# Tuning a nanobody against a MarR-family regulator

The target is a MarR-family DNA-binding transcriptional regulator from Actinomycetes. The binding site combines a helical face with a neighbouring loop and strand. Every structure and binding outcome here comes from computation rather than experiment.

Target sequence: MTSHALAAAVTTLHREAAALYALIGREFGLTTQQAQLLCVLTSDRPSFSELATTLGCDRTNVTGMIDRLERRGLLARERDSEDRRVNRVTATQEGEQLIVRLRERFAESVADRFSRLTPEEHDRLAALATALTPGTAPNSKH

Starting nanobody: EVQLVESGGGLVQAGGSLRLSCVASGITLRDHKLAWYRQPPGNERDWVATIYRDYTKYADSVKGRFTVSRDNAKNTLYLQMNSLEPEDTATYYCWDHNSWIWGQGTLVTVSS

Here is the predicted structure of the unmutated complex.
Amino acid sequence: MTSHALAAAVTTLHREAAALYALIGREFGLTTQQAQLLCVLTSDRPSFSELATTLGCDRTNVTGMIDRLERRGLLARERDSEDRRVNRVTATQEGEQLIVRLRERFAESVADRFSRLTPEEHDRLAALATALTPGTAPNSKH
Amino acid sequence: EVQLVESGGGLVQAGGSLRLSCVASGITLRDHKLAWYRQPPGNERDWVATIYRDYTKYADSVKGRFTVSRDNAKNTLYLQMNSLEPEDTATYYCWDHNSWIWGQGTLVTVSS
């Protein structure tokens, strides 16, 4: 019983997250996938391959998203200093402005969508999700 | 428990300098992508500078006047602001891209 209920809950949470990215994407004139890409463009000036892995899509799809975001002046590609055949992605000044606004709106939309939960339930949900994720701290010393 | 705390803001004359600090607790900032933003009175937050390892990047309006740096041993992010102008008046926030955490902000007022 609990395993079927948990599976249904995971499916529900996945649907809610997708809806939130779509909502926020529309607000900023972005596709759902572009909004997701910008939300994960954080720690390491990722390569195209690293982005593809993070987003769970193929390299061609990532290239297309980066091309469109670059044409909008939000991203730039840079060659890797160690391997000139590798391109890495960084945000432009306009991109930096938009990414922060996008993340703030995403966090607000999460709070609003989950407003029927108490603050304690929010904290418990976050703690449970963190417990499921390997390497929960954003410490990259490994 | 995880916090970013800015300090070093204040009132300064145009042409002056200030150094802002952002100290982290509850997390280690080493290898994090860190940034400074500022919010002028009545406006949205504007990006100022980003640092990731040895990579730094600046908004056009502050390039050549501001320098971002960090001291990993002190778990601290810095912003050196030189040649300050009245349009630099804002609340300055540090931001950690890895944890999605803001500091509480420190007010900088530049008088003409």
């Amino acid at each position: 019983m609990t395993s079927h209920a948990l599976a249904a809950a995971v499916t529900t949470l996945h649907r809610e997250a997708a809806a939130l990215y779509a909502l926020i994407g529309r607000e900023f004139g972005l596709t759902t996938q572009q909004a997701q890409l910008l939300c994960v463009l954080t720690s390491d000036r990722p390569s195209f391959s690293e982005l593809a892995t993070t987003l769970g899509c193929d390299r061609t799809n990532v290239t297309g998203m980066i091309d469109r975001l670059e044409r909008r002046g939000l991203l730039a590609r840079e060659r890797d200093s160690e391997d000139r055949r590798v391109n890495r992605v960084t945000a432009t000044q306009e991109g930096e402005q938009l990414i922060v606004r996008l993340r703030e709106r995403f966090a607000e939309s999460v709070a609003d969508r989950f407003s029927r939960l108490t603050p304690e339930e929010h904290d418990r949900l976050a703690a449970l999700a963190t417990a499921l994720t390997p390497g929960t701290a954003p410490n990259s010393k490994h | 428990e995880v916090q970013l705390v800015e300090s070093g803001g204040g009132l300064v004359q145009a042409g002056g300098s200030l150094r802002l600090s952002c100290v982290a607790s509850g997390i280690t900032l080493r290898d994090h992508k860190l940034a400074w933003y500022r919010q002028p009175p009545g406006n949205e937050r504007d990006w100022v500078a980003t640092i990731y390892r040895d990579y730094t990047k600046y908004a056009d309006s502050v390039k050549g006047r501001f320098t971002v740096s960090r001291d990993n041993a002190k778990n601290t992010l810095y912003l050196q602001m030189n040649s300050l102008e009245p349009e630099d008046t804002a609340t300055y926030y540090c931001w950690d891209h890895n944890s999605w955490i803001w500091g509480q902000g420190t007010l900088v007022t530049v008088s003409s």

Numbering is sequential along each chain, not by antibody convention. The target's helices contribute Cys39 and residues from Gln93 to Phe106, its loop Leu41 to Arg45, and its strand Thr90 and Ala91. Each candidate is made from the best design so far and compared with it.

## Candidate 1: D31L

With D31L, predicted binding comes out weaker than for the starting design. Binder Asp31, in CDR1, has no stable target contact, yet the leucine variant cannot be docked reliably. Contacts do not explain this, and aspartate stays.

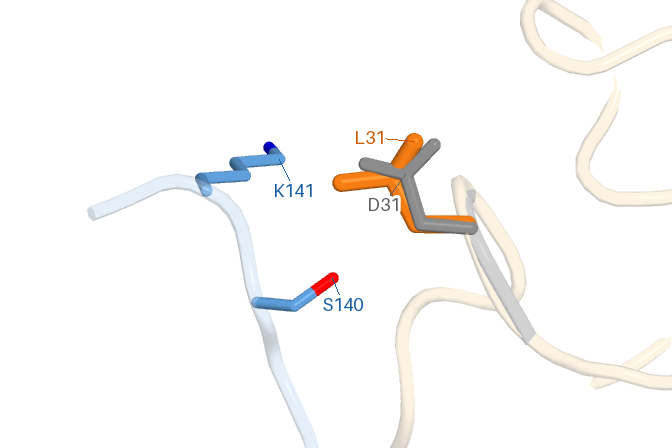
D31L laid onto the earlier pose near target Ser140 and Lys141, with the old side chain gray, the new one orange and target residues blue. These views use one predicted model apiece and draw its polar contacts as dashes; the description keeps to bonds found in a majority of the models.

## Candidate 2: Y52G

Y52G improves predicted binding and is kept. In CDR2, Tyr52 rests against target Ser43 and Asp44, whereas glycine only grazes Asp44. Binder Arg53 gains a backbone hydrogen bond to target Asp44, and binder Asp54 a salt bridge to target Arg45. Removing the ring may let CDR2 settle closer, outweighing Asp54's proximity to the like-charged Asp44 and contacts lost by binder Lys33 and Lys57.

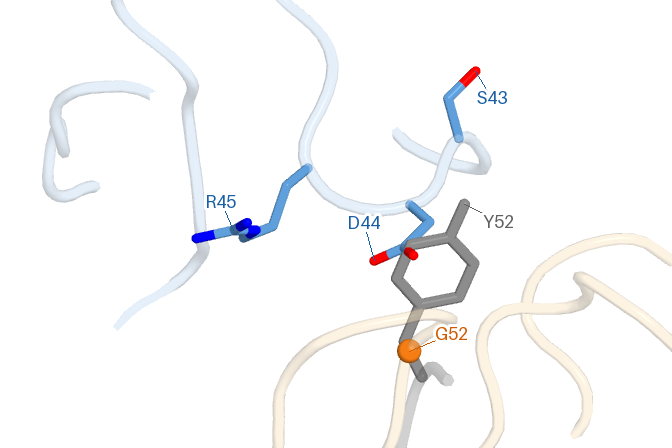
Y52G beside target Ser43, Asp44 and Arg45.

## Candidate 3: T28I/H97Y

Applied to this binder, T28I/H97Y is predicted to benefit binding, and both substitutions carry forward. In CDR3, His97 hydrogen-bonds to target Arg103. Tyrosine holds Arg103 through its backbone while packing against and hydrogen-bonding to target Glu96. In CDR1, the new Ile28 merely brushes target Pro138. Tyrosine's reach is suggestive, but neither substitution is isolated here.

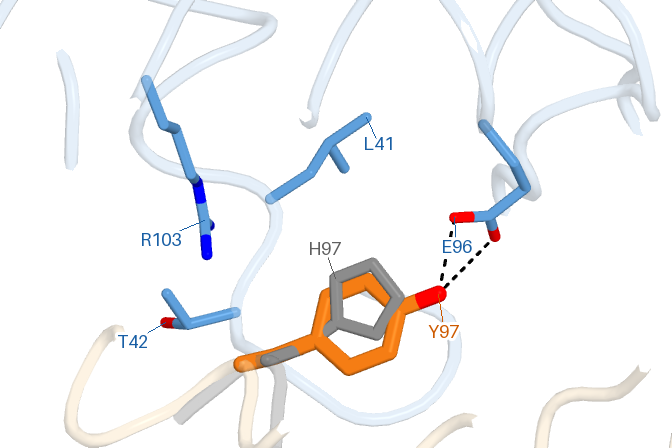
H97Y among target Leu41, Thr42, Glu96 and Arg103.

## Candidate 4: R53P/Y97Q

Following R53P/Y97Q, the modelled complex shows severely impaired binding, and the pair is dropped. No dependable binding geometry emerges. Proline could distort the CDR2 backbone that bonds to target Asp44, and glutamine removes the ring lying against target Glu96. Either could be responsible.

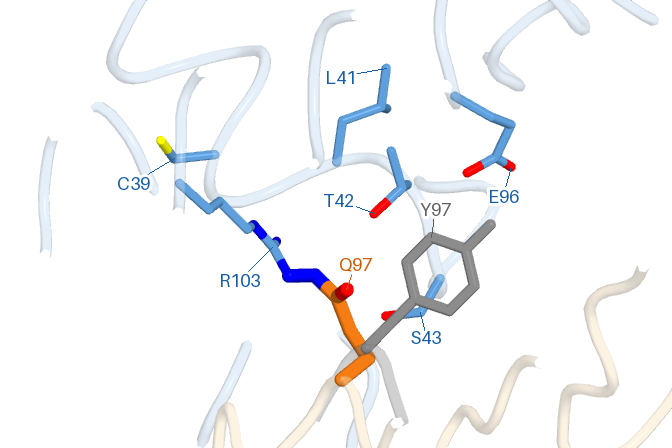
Y97Q near target Thr42, Glu96 and Arg103.

## Candidate 5: I27V/R53W

I27V/R53W pushes predicted binding downward and is rejected. Neither isoleucine nor valine at CDR1 position 27 has a lasting target contact. Binder Trp53 keeps the backbone bond to target Asp44 and adds packing against it. Losing a positive charge near that acid might matter, but the contacts show no clear cause.

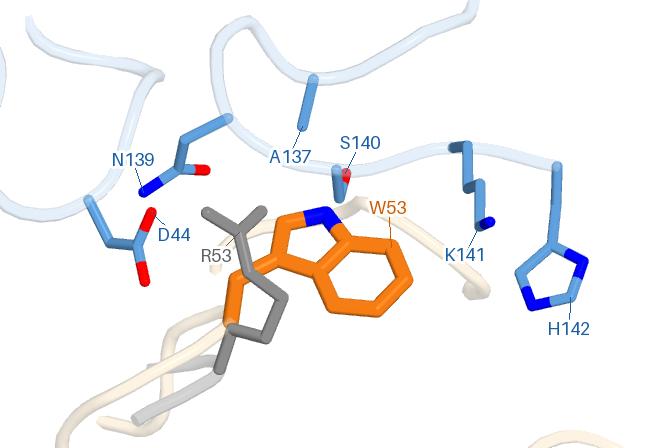
R53W near target Asp44 and the tail from Ala137 to His142.

## Candidate 6: N98Q

With N98Q, predicted binding comes out stronger than for the best design so far, so glutamine is adopted. This CDR3 substitution lengthens an amide side chain by one methylene. Both versions only skim target Thr42, leaving the gain unexplained.

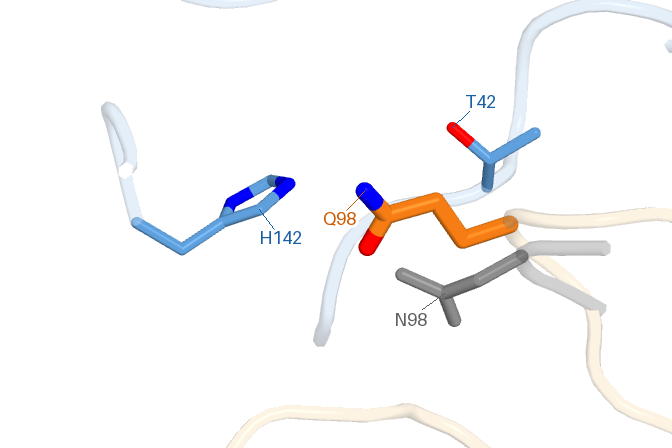
N98Q near target Thr42 and His142.

## Candidate 7: T50R

The T50R variant is impaired in predicted binding and is set aside. In CDR2, Thr50 makes only slight contact with target Glu96. Arginine packs and forms a salt bridge there, and binder Lys33 gains contacts with target Leu41 and Thr42. However, Arg50 also bonds to the backbone of target Ala91, a bond that binder Lys57 loses. The two positive side chains may be competing for the same partners.

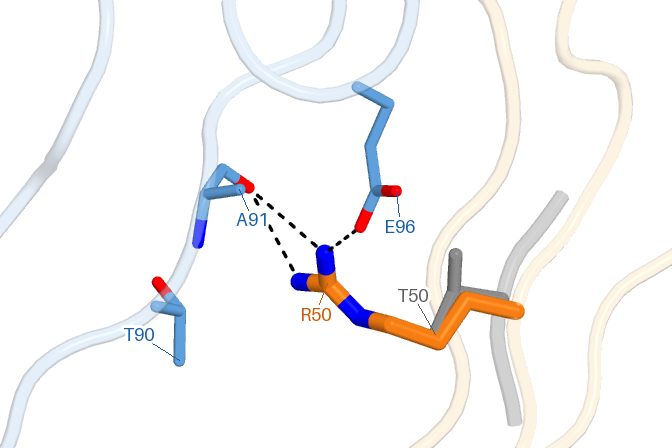
T50R facing target Thr90, Ala91 and Glu96.

## Candidate 8: D54S/Y97T

D54S/Y97T is predicted to be highly detrimental to binding and is discarded. Binder Ser54 replaces repulsion from target Asp44 with hydrogen bonds, but gives up the salt bridge to target Arg45. Binder Thr97 bonds through its backbone to target Arg103 but lacks tyrosine's contacts with Thr42 and Glu96. Together, the losses apparently outweigh the relief.

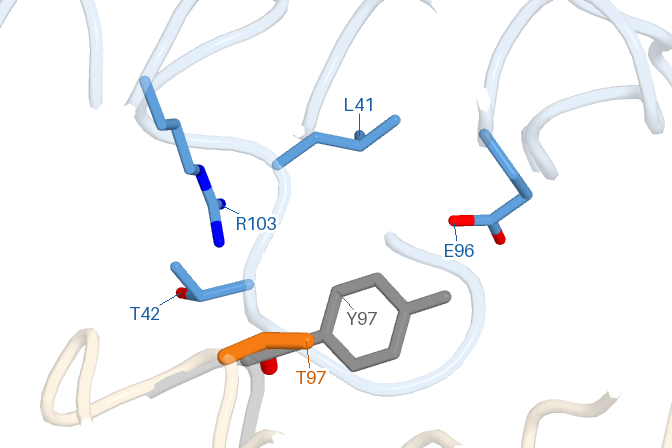
Y97T among target Leu41, Thr42, Glu96 and Arg103.

## Candidate 9: R53I/Y55T

Following R53I/Y55T, modelled binding is essentially unchanged, and the pair is not kept. Binder Ile53 preserves the backbone bond to target Asp44. Binder Thr55 trades tyrosine's packing on Asp44 for a hydrogen bond and still rests against target Arg45. This part of CDR2 seems to accept different side chains, although opposing effects could be cancelling.

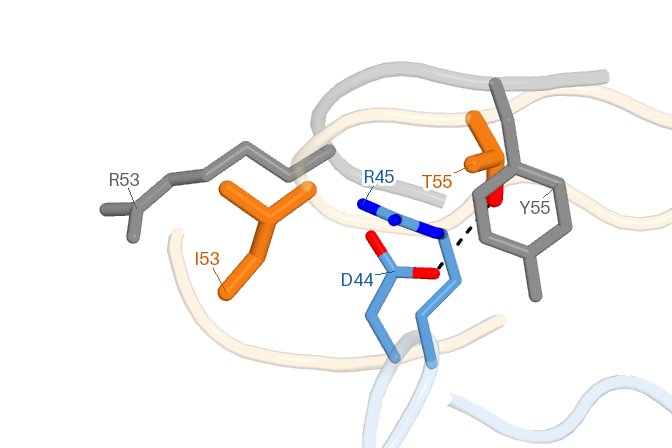
Y55T and R53I beside target Asp44 and Arg45.

## Candidate 10: T50P/R53L

T50P/R53L pushes predicted binding sharply downward and is abandoned. The variant finds no trustworthy placement on the target. Binder Thr50 contributes little contact, so proline may instead disrupt the backbone leading into CDR2, though Leu53 cannot be cleared.

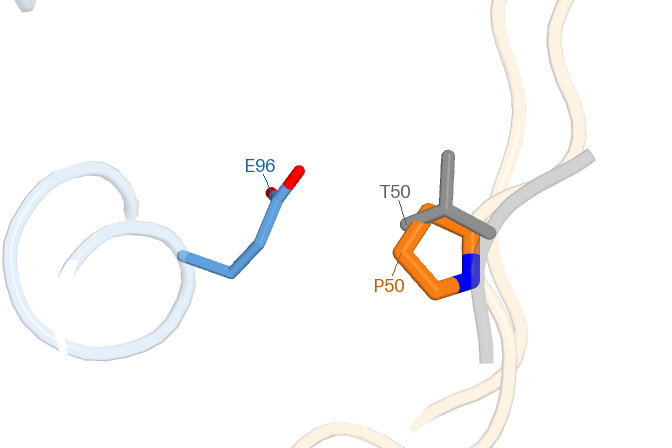
T50P near target Glu96.

## Candidate 11: G52R/Y97H

With G52R/Y97H, predicted binding comes out far weaker, and neither substitution is retained. The complex cannot be modelled with confidence. Arginine restores bulk beside target Asp44, where removing it helped, while histidine replaces the tyrosine touching target Thr42 and Glu96. This candidate cannot separate their effects.

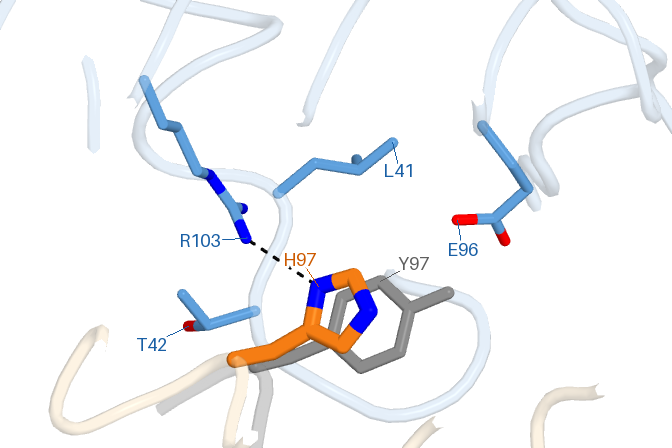
Y97H near target Leu41, Thr42, Glu96 and Arg103.

## Candidate 12: R30E/Y55S

The R30E/Y55S variant has improved predicted binding and becomes the best design so far. CDR1 position 30 has no persistent target contact with either charge. Binder Ser55 exchanges tyrosine's packing on target Asp44 and Arg45 for a hydrogen bond to Asp44, which binder Asp54 now also bonds through its backbone. A small hydroxyl plausibly suits this acid, but the charge reversal may contribute too.

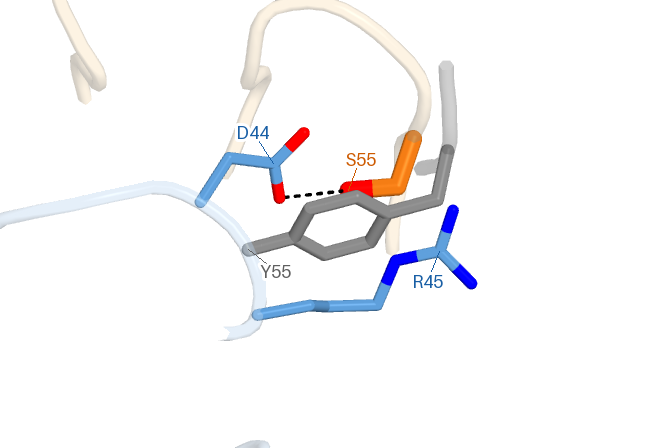
Y55S beside target Asp44 and Arg45.

## Candidate 13: R53K/W95F

R53K/W95F is predicted to be neutral for binding and is not adopted. Both conservative substitutions keep their contacts: binder Lys53 with target Asp44, and CDR3's Phe95 with target Arg103. Target Glu104 swaps a hydrogen bond from binder Trp102 for a salt bridge from binder Arg45, and binder Lys33 loses its bond to target Ser43. These shifts appear to balance.

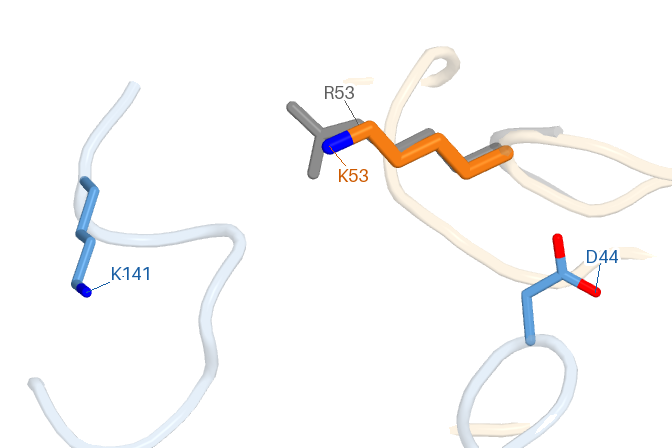
R53K near target Asp44 and Lys141.

## Candidate 14: Y97H

Following Y97H, the complex shows about the same predicted binding, so tyrosine stays. Histidine still packs against target Thr42 and hydrogen-bonds to target Arg103. It releases target Glu96, which binder Thr50 picks up. Either ring therefore serves in this background, pointing to G52R as the likelier problem in candidate 11 and cautioning against crediting tyrosine alone in candidate 3.

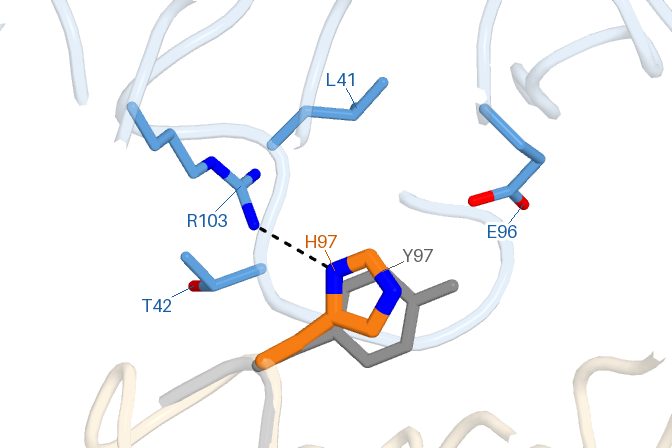
Y97H among target Leu41, Thr42, Glu96 and Arg103.

## Candidate 15: R53T/K57R

R53T/K57R pushes predicted binding upward, and both substitutions are kept. Binder Thr53 adds a side-chain hydrogen bond to target Asp44 alongside its backbone bond. In CDR2, Arg57 retains lysine's links to target Ala91 and Glu96, and packs against Thr90 instead of hydrogen-bonding to it. Binder Trp95 also gains packing on target Val100. The new hydroxyl and the broader guanidinium may each help.

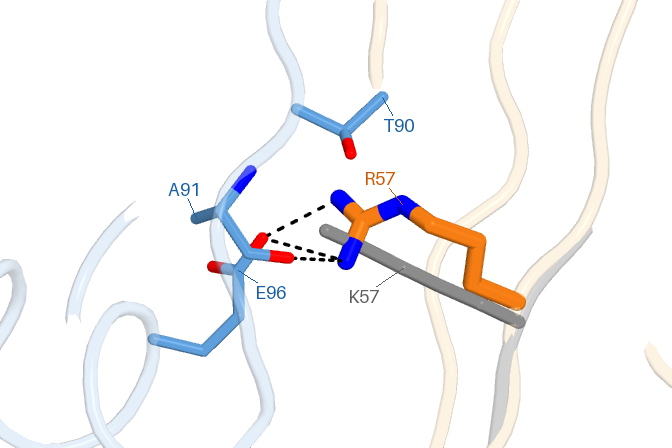
K57R against target Thr90, Ala91 and Glu96.

## Candidate 16: H32W/Y97N

With H32W/Y97N, predicted binding comes out much weaker, and the pair is rejected. Binder Asn97 hydrogen-bonds to target Arg103 but abandons Thr42 and Glu96. CDR1 position 32 makes no stable target contact either way, yet neighbouring Lys33 loses its hold on target Thr42 and Ser43. The missing ring, the bulky tryptophan or both may loosen this edge.

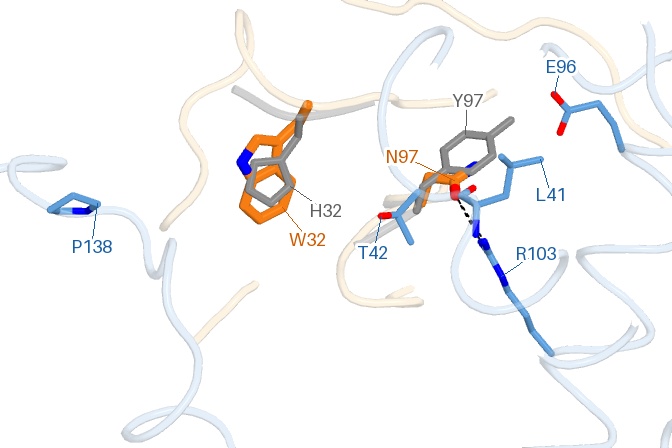
Y97N and H32W with target Thr42, Glu96, Arg103 and Pro138.

## Candidate 17: K33R

The K33R variant is greatly impaired in predicted binding, so lysine stays. In CDR1, Lys33 lies against target Thr42 and Ser43 and bonds to the Ser43 backbone. Arginine instead contacts target Leu41 and Asp44 and forms a salt bridge with Glu96, while binder Trp95 loses target Val100. With charge conserved, side-chain shape probably decides the fit.

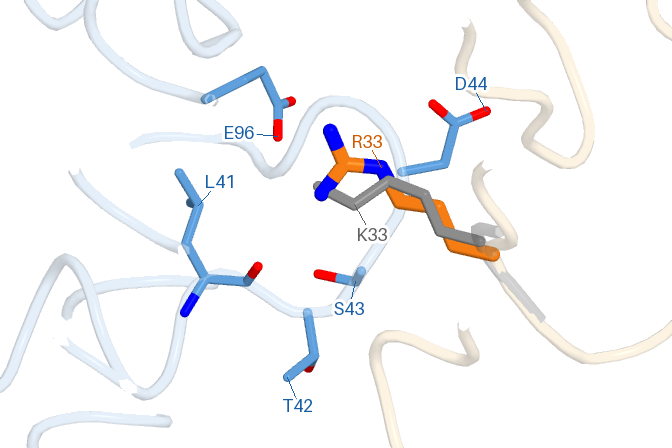
K33R beside target Leu41 to Asp44 and Glu96.

## What the predictions favor

The best design overall is candidate 15, carrying T28I/R30E/Y52G/R53T/Y55S/K57R/H97Y/N98Q. Its interface is modelled with confidence, and its predicted binding is far better than the starting design's.

Final nanobody: EVQLVESGGGLVQAGGSLRLSCVASGIILEDHKLAWYRQPPGNERDWVATIGTDSTRYADSVKGRFTVSRDNAKNTLYLQMNSLEPEDTATYYCWDYQSWIWGQGTLVTVSS

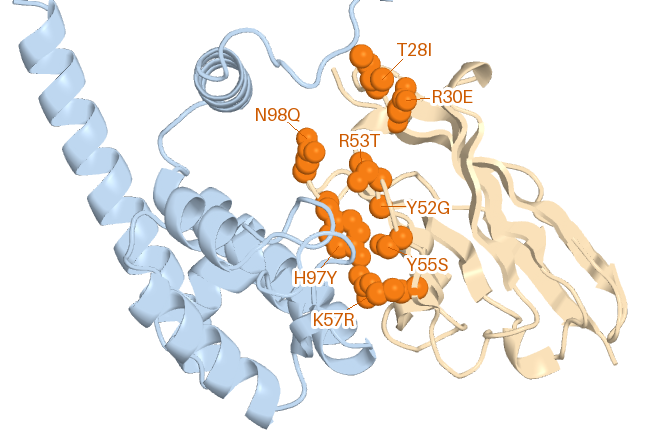
The final complex, with the target pale blue, the binder pale orange and side chains that differ from the start as orange spheres.

On the target's helices, the predictions favor aromatic cover. Binder Tyr37, Trp47, Trp95, Trp100 and Trp102 together cover target Cys39, Gln93, Glu96, Val100, Arg103 and Phe106, although only Trp95 is varied, and phenylalanine appears tolerable there. Binder position 97 does best with tyrosine or histidine; every non-aromatic replacement fares badly, though always alongside another substitution.

At target Asp44, the predictions favor small binder residues: glycine at 52 and hydroxyl side chains at 53 and 55. Target Thr42 and Ser43 suit lysine at binder position 33, while target Ala91 and Glu96 suit a long, positive side chain at 57.

The models argue against bulk at binder position 52, arginines at 33 or 50 that also reach for target Glu96 and, less certainly, prolines in CDR2. A new salt bridge does not guarantee better predicted binding, and even a residue without target contacts, such as binder Asp31, can matter.